The target is a DUF6514 family protein from Gemmiger.

Target sequence: MSIFSCTYRITIQKKQVKIVYIYRAVRQELSTPETGPYATFGILALRLEAGQWQKVCLIADVSTSRSFAADLADRCTAGQLDPRQLNDVIEDALAF

Starting nanobody (VHH), numbered sequentially along the chain: DVQLVESGGGLVQAGGSLRLSCAASGFTLSDYYMWWGRQAPGKGREWVSGIPSERGATAYASSVKGRFTISRDNAKNTLYLQMNNLKPEDTALYYCARLDEENEDNFSDYWGQGTQVTVSS

Modelled complex:
Amino acid sequence: MSIFSCTYRITIQKKQVKIVYIYRAVRQELSTPETGPYATFGILALRLEAGQWQKVCLIADVSTSRSFAADLADRCTAGQLDPRQLNDVIEDALAF
Amino acid sequence: DVQLVESGGGLVQAGGSLRLSCAASGFTLSDYYMWWGRQAPGKGREWVSGIPSERGATAYASSVKGRFTISRDNAKNTLYLQMNNLKPEDTALYYCARLDEENEDNFSDYWGQGTQVTVSS
Repeated sequence: MSIFSCTYRITIQKKQVKIVYIYRAVRQELSTPETGPYATFGILALRLEAGQWQKVCLIADVSTSRSFAADLADRCTAGQLDPRQLNDVIEDALAF
Repeated sequence: DVQLVESGGGLVQAGGSLRLSCAASGFTLSDYYMWWGRQAPGKGREWVSGIPSERGATAYASSVKGRFTISRDNAKNTLYLQMNNLKPEDTALYYCARLDEENEDNFSDYWGQGTQVTVSS
């Protein structure tokens, strides 16, 4: 079972403007006492702010399958997912 | 060495169509997440559409969804934006961009110079 954590959190002053997010699968090299080192793929949420992409949230261990993580990230981007829902979306995708 | 050159802009009547091109050199376009942005006078830069480095879902800003289509021709190393049913609100300088995912501190972009699209009512 993957461990979810959002390692990039920023306090953002919310405004009633269109907020753009993109989601990218990112390779991660992680380690636990039980597994030792292993490679996996996480999902990184980026937000466009003042013409620059800012890291908002990283779920570090989603799947060892690059294609699974990339497809899920692309679907999150296509649906313009709110990053506060990212954990739930990933958990649902992994349950099936 | 990396270069993005946009073309295909111009003056068009509302309801019309244009196809923008972005010729890439110095890198393989299909290895990167590519996107179109635009900037209207007096406004900040706006993301319009993106296409992943491999087969995957394309994405669109809600203001253009259903009217614009992003695509890529890997043999020509060229990115496209088909714009249909254009509105005066679409008037902007359009540019293509490459998301540089190798910069761990902030995912920086590389930008073209842009091509002007002007939609008259």

All structures and binding outcomes here come from computation, and none has been measured.

To begin with a basic question, what does Tyr33Phe in the binder do to affinity for the target?

Prediction: It reduces it relative to the starting design, which remains the reference, meaning the best design so far and the one each replacement is made on. Binder Tyr33, in CDR1, rests against target Arg24. Phenylalanine keeps the ring and lacks only the hydroxyl, yet this design has no reliable pose on the target. The hydroxyl seems to matter, although the contacts do not show why.

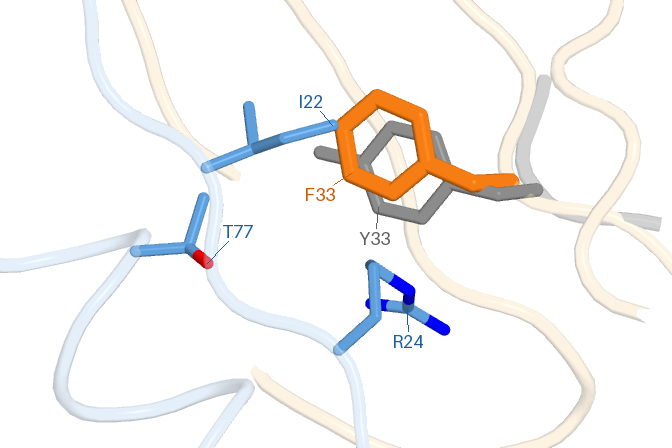
Tyr33Phe near target Ile22, Arg24 and Thr77, with the old side chain in gray, the new one in orange and target residues in blue. Each close-up shows one of several predicted models, with close polar atoms joined by dashes; the text goes by what most predictions agree on, which may be fewer bonds.

How would Phe107Asp change the interaction with the target?

Prediction: It would weaken it greatly, so Phe107 stays. This CDR3 ring lies against target Leu44, Leu46 and Lys55, and with aspartate in its place the binder cannot be positioned with confidence. A short, charged side chain is probably a poor cover for two leucines, even with a lysine nearby.

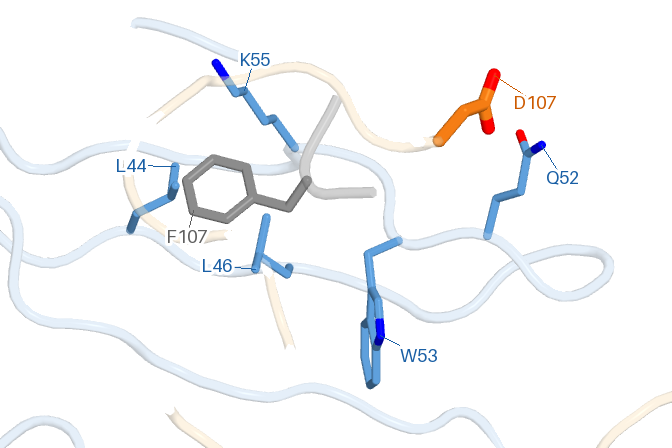
Phe107Asp laid onto the reference pose, with target Leu44, Leu46, Trp53 and Lys55.

If I introduce Ala57Asn + Ala59Tyr, does binding go down?

Prediction: Yes, it drops sharply, and both alanines are kept. In CDR2, binder Ala57 sits against target Asp74 and binder Ala59 against target Thr77. The new design has no dependable pose. Larger side chains may crowd this target helix, but the effects of the two replacements cannot be separated.

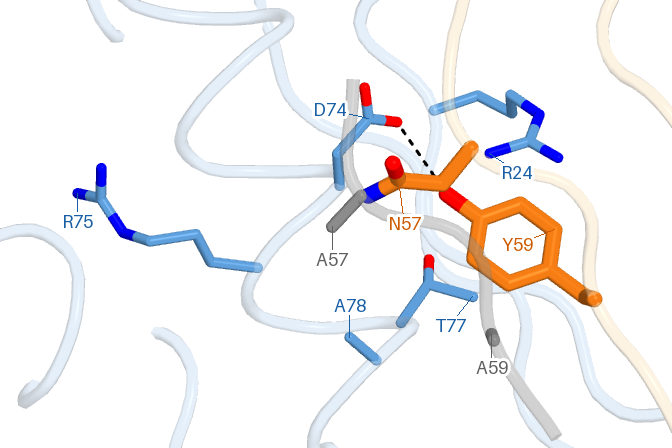
Ala57Asn + Ala59Tyr with target Arg24, Asp74, Arg75, Thr77 and Ala78.

Is Phe107Glu harmful or helpful?

Prediction: Very harmful, apparently, and the reference is unchanged. Glutamate reaches farther than aspartate and could in principle pair with target Lys55, but no convincing complex emerges. Both acids give up the ring that covers target Leu44 and Leu46, which suggests that this patch needs a nonpolar partner.

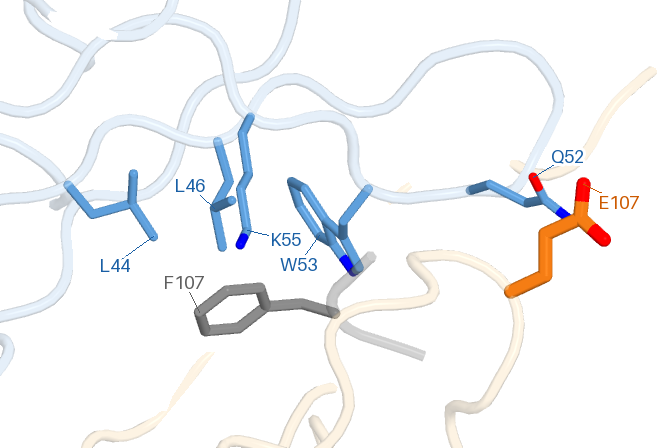
Phe107Glu overlaid on the reference pose, with target Leu44, Leu46, Trp53 and Lys55.

Is Asp109Ala an upgrade?

Prediction: No, a large downgrade, and it is set aside. Binder Asp109, in CDR3, forms a hydrogen bond with target Trp53. The methyl group of alanine cannot make that bond, and the binder's placement becomes uncertain. The bond may help hold the tryptophan where binder Trp35, Trp47 and Leu99 gather around it.

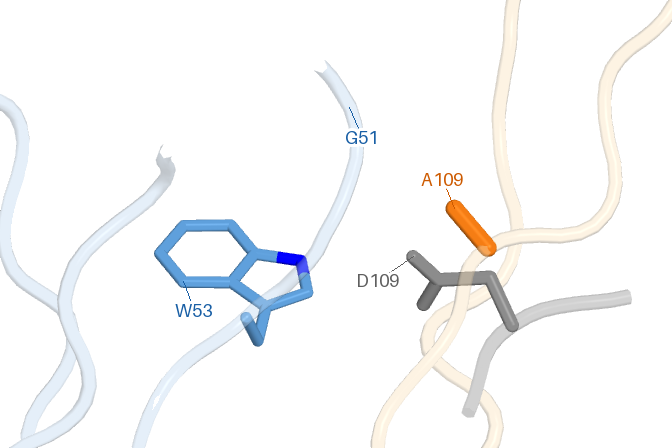
Asp109Ala with target Gly51 and Trp53.

What does Gly56Arg do to affinity for the target?

Prediction: It leaves it about the same, so the reference keeps glycine. Binder Gly56, in CDR2, only grazes target Asp74. Arginine lies along target Ala70, Asp71 and Asp74 and forms a salt bridge with Asp74, but it also brings a positive charge close to target Arg24. That repulsion, or the cost of ordering a long side chain, may cancel the gain.

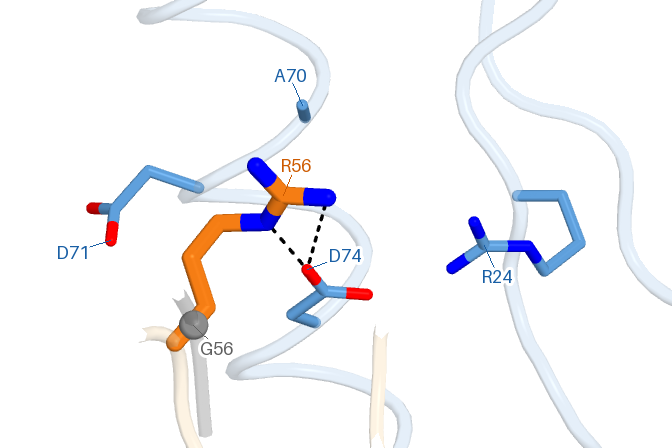
Gly56Arg with target Arg24, Ala70, Asp71 and Asp74.

How would Tyr33Trp + Pro52Asn change the interaction?

Prediction: It would weaken it, and neither replacement is kept. In the reference, binder Tyr33 meets target Arg24, while Pro52 in CDR2 leans on target Asp74. The new contacts are too uncertain to describe. A bulkier ring at 33 or the loss of proline's rigidity at 52 could be responsible.

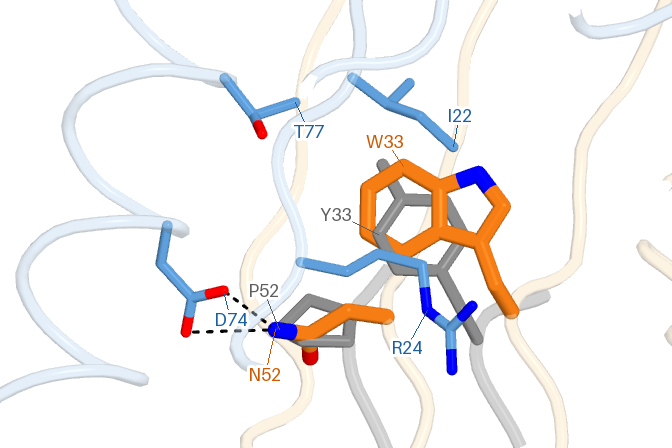
Tyr33Trp + Pro52Asn with target Ile22, Arg24, Asp74 and Thr77.

So if I introduce Tyr33Asn + Glu104Asp, does binding go down?

Prediction: Yes, it falls steeply, and the reference stands. Asparagine removes the ring that meets target Arg24. Aspartate shortens Glu104, a CDR3 residue that has a backbone hydrogen bond to target Lys55. No trustworthy pose results. Losing the ring is the larger chemical change, but neither replacement is tested alone.

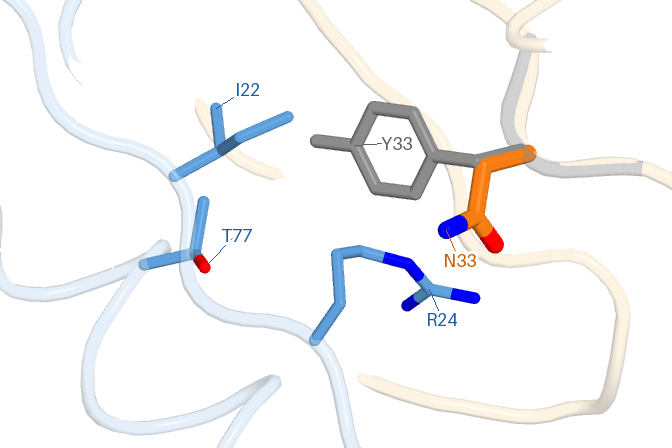
Tyr33Asn laid onto the reference pose, with target Ile22, Arg24 and Thr77.

Is Tyr33Glu harmful or helpful?

Prediction: Strongly harmful, it appears, so Tyr33 stays. An acid facing target Arg24 offers a complementary charge, yet the design finds no well-defined position on the target. The flat surface that tyrosine presents to the arginine probably counts for more here than charge does.

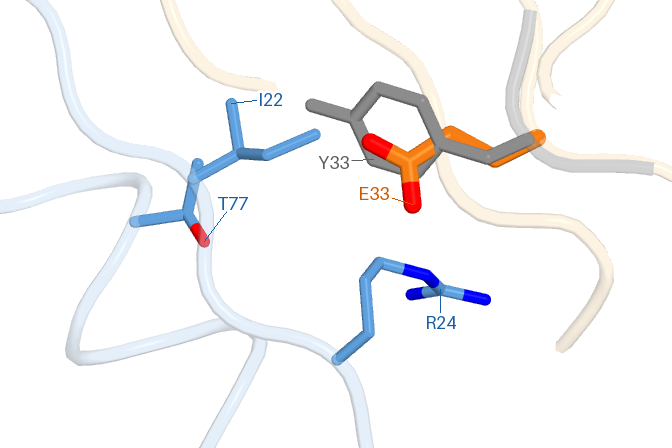
Tyr33Glu overlaid on the reference pose, with target Ile22, Arg24 and Thr77.

Is Glu101Val + Asp109Ser an upgrade?

Prediction: Yes, an upgrade, and this design becomes the reference. In CDR3, Val101 still presses against target Arg24 but gives up the salt bridge that glutamate makes. Binder Ser109 preserves the hydrogen bond to target Trp53.

Other contacts in the loop shift. Binder Glu104 gains contact with target Leu58 and loses its backbone hydrogen bond to target Lys55, while binder Phe107 trades target Leu44 for Trp53 and Gln54. This design alone cannot show which replacement brings the benefit.

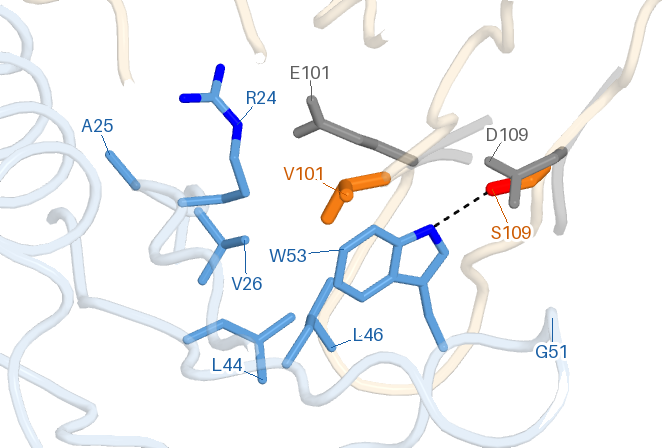
Glu101Val + Asp109Ser with target Arg24, Val26, Leu44, Leu46 and Trp53.

What does Tyr33Ile do to affinity?

Prediction: It reduces it greatly, and tyrosine is retained. In the current reference, binder Tyr33 touches both Ile22 and Arg24 of a target strand. With isoleucine, no reliable arrangement of the complex appears. Being hydrophobic seems insufficient here, perhaps because a branched side chain lacks the reach and flat face of the ring.

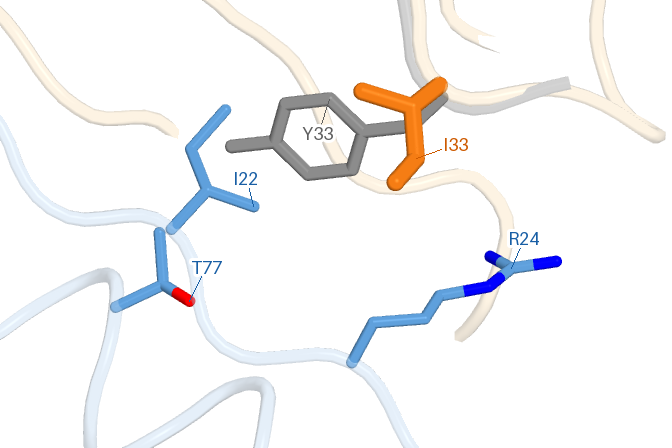
Tyr33Ile with target Ile22, Arg24 and Thr77.

How would Asn103Ser change the interaction with the target?

Prediction: It likely wouldn't change it, and Asn103 stays. Whether asparagine or serine, this CDR3 residue only brushes target Leu44. Exchanging small polar side chains at the fringe of the interface presumably leaves little to gain or lose.

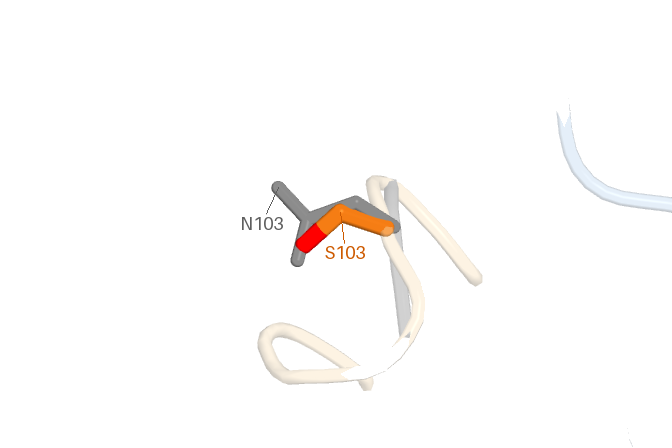
Asn103Ser, with no target residue near enough to be drawn.

If I introduce Ser109Asp, does binding go down?

Prediction: No, it goes up, and this design is the new reference. Both side chains form a hydrogen bond with target Trp53. A charged carboxylate may be the better acceptor, but the contacts do not explain the gain: binder Trp35 even loses touch with target Leu48, as does binder Leu99 with target Leu46.

The reference now differs from the start only by Glu101Val. The earlier improvement can therefore be credited to valine, which may suit the nonpolar stem of target Arg24.

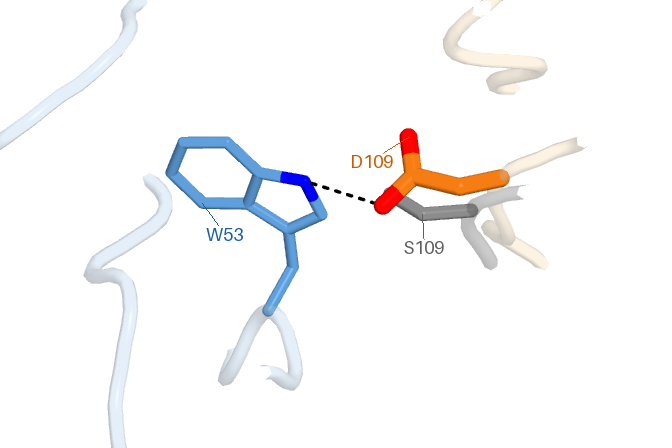
Ser109Asp with target Trp53.

Is Pro52Tyr + Val101Glu harmful or helpful?

Prediction: Very harmful, apparently, so neither is carried forward. Binder Pro52 rests on target Asp74 and binder Val101 on target Arg24, and replacing both leaves the pose unresolved. Glutamate undoes a favorable replacement, and tyrosine may also be too bulky beside the target helix, though its share of the loss is unknown.

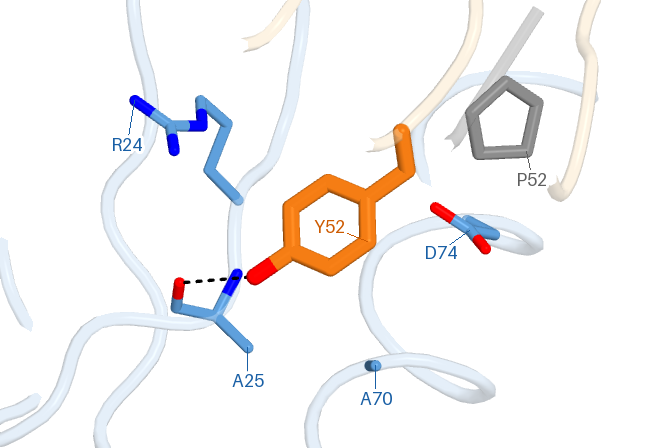
Pro52Tyr with target Arg24, Ala25, Ala70 and Asp74.

Is Val101Ser an upgrade?

Prediction: No, a downgrade, and Val101 remains. Serine still touches target Arg24, and binder Glu104 adds a contact with target Leu44, so no lost contact accounts for the result. Since valine outperforms both serine and glutamate, its nonpolar surface or branched shape is a plausible advantage.

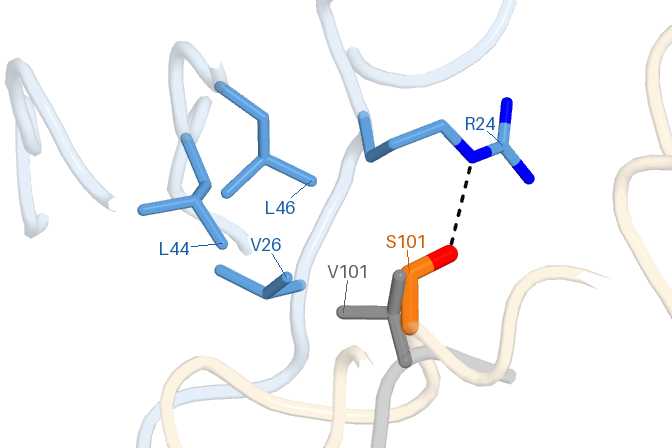
Val101Ser with target Arg24, Val26, Leu44 and Leu46.

What does Ser53Pro do to affinity for the target?

Prediction: It raises it, and the design becomes the reference. Binder Ser53, in CDR2, has no consistent contact with the target, and proline only skims target Arg24. So light a touch hardly explains the gain. Proline restricts the backbone, and next to binder Pro52 it may hold the loop in a shape that fits the target.

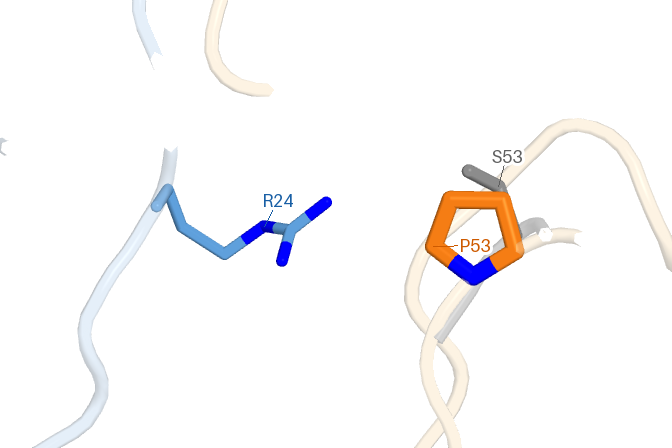
Ser53Pro with target Arg24.

How would Trp35Tyr + Val101Glu change the interaction?

Prediction: It would weaken it, so the reference stays. In CDR1, Tyr35 keeps the contact that tryptophan makes with target Trp53 and adds a hydrogen bond to it. Binder Glu101 stays against target Arg24 and restores the salt bridge.

Elsewhere, binder Leu99 and Phe107 gain contact with target Arg24 and Leu44, respectively, while binder Trp47 loses target Ile22. Binder Glu104 exchanges its salt bridge to target Lys55 for a backbone hydrogen bond and leaves target Leu58. The added polar bonds apparently do not repay these losses. Giving up valine could be enough to explain the outcome, so the effect of Tyr35 is unclear.

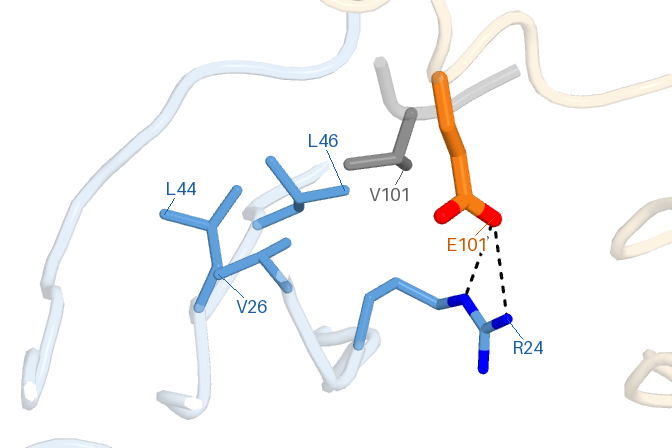
Val101Glu with target Arg24, Val26, Leu44 and Leu46.

So if I introduce Trp35Tyr + Pro52Phe, does binding go down?

Prediction: Yes, it drops a long way, and neither replacement is kept. Binder Tyr35 again touches target Trp53 and forms a hydrogen bond with it. Binder Phe52 keeps proline's contact with target Asp74 and reaches target Thr77, while framework Arg45 gains a hydrogen bond to the backbone of target Gly51. However, binder Tyr33 loses contact with target Arg24. Given how sensitive position 33 is, that loss may outweigh the additions, though it cannot be assigned to either replacement.

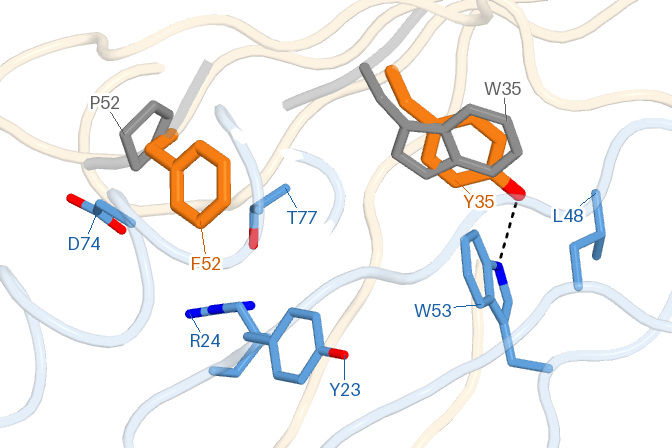
Trp35Tyr + Pro52Phe with target Arg24, Leu48, Trp53, Asp74 and Thr77.

The best design overall carries Ser53Pro + Glu101Val. It is predicted to bind far better than the start, and its interface is modelled with confidence.

Its sequence: DVQLVESGGGLVQAGGSLRLSCAASGFTLSDYYMWWGRQAPGKGREWVSGIPPERGATAYASSVKGRFTISRDNAKNTLYLQMNNLKPEDTALYYCARLDVENEDNFSDYWGQGTQVTVSS

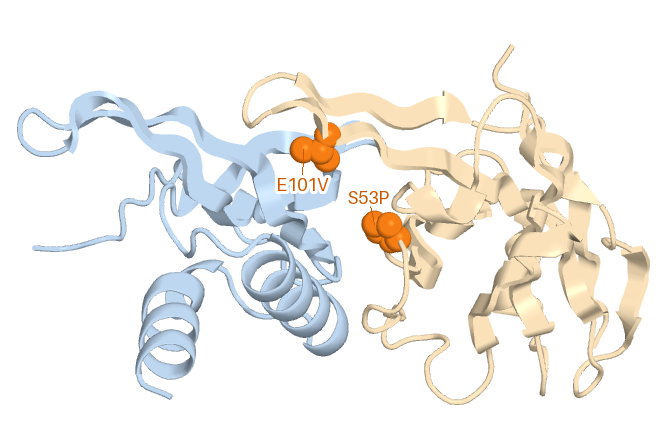
The whole final complex, with the target in pale blue, the binder in pale orange and the side chains that differ from the start as orange spheres.

Against this target, the predictions favor aromatic and nonpolar side chains covering the strands, supported by a few polar bonds. Binder position 33 does best with tyrosine against target Ile22 and Arg24, and position 101 with valine against the same arginine. Position 107 favors phenylalanine, which lies on target Leu46, Trp53, Gln54 and Lys55. Target Trp53 is also surrounded by binder Trp35, Trp47 and Leu99, and it calls for a hydrogen-bond partner at binder position 109, preferably aspartate. Binder Glu104 and Asp105 form salt bridges with target Lys55, though neither is tested alone. In CDR2, the favored residues are compact: Pro52 against target Asp74, Ala59 against target Thr77 and Ala78, and Pro53, which may stiffen the loop.

The predictions argue against replacing binder Tyr33, even with phenylalanine, and against acids at 107, alanine at 109, and serine or glutamate at 101. Larger residues at 52, 57 and 59 and tyrosine at 35 also appear only in poorer designs, although always paired with another replacement. An extra salt bridge or hydrogen bond does not by itself improve predicted binding, especially when existing packing is disturbed.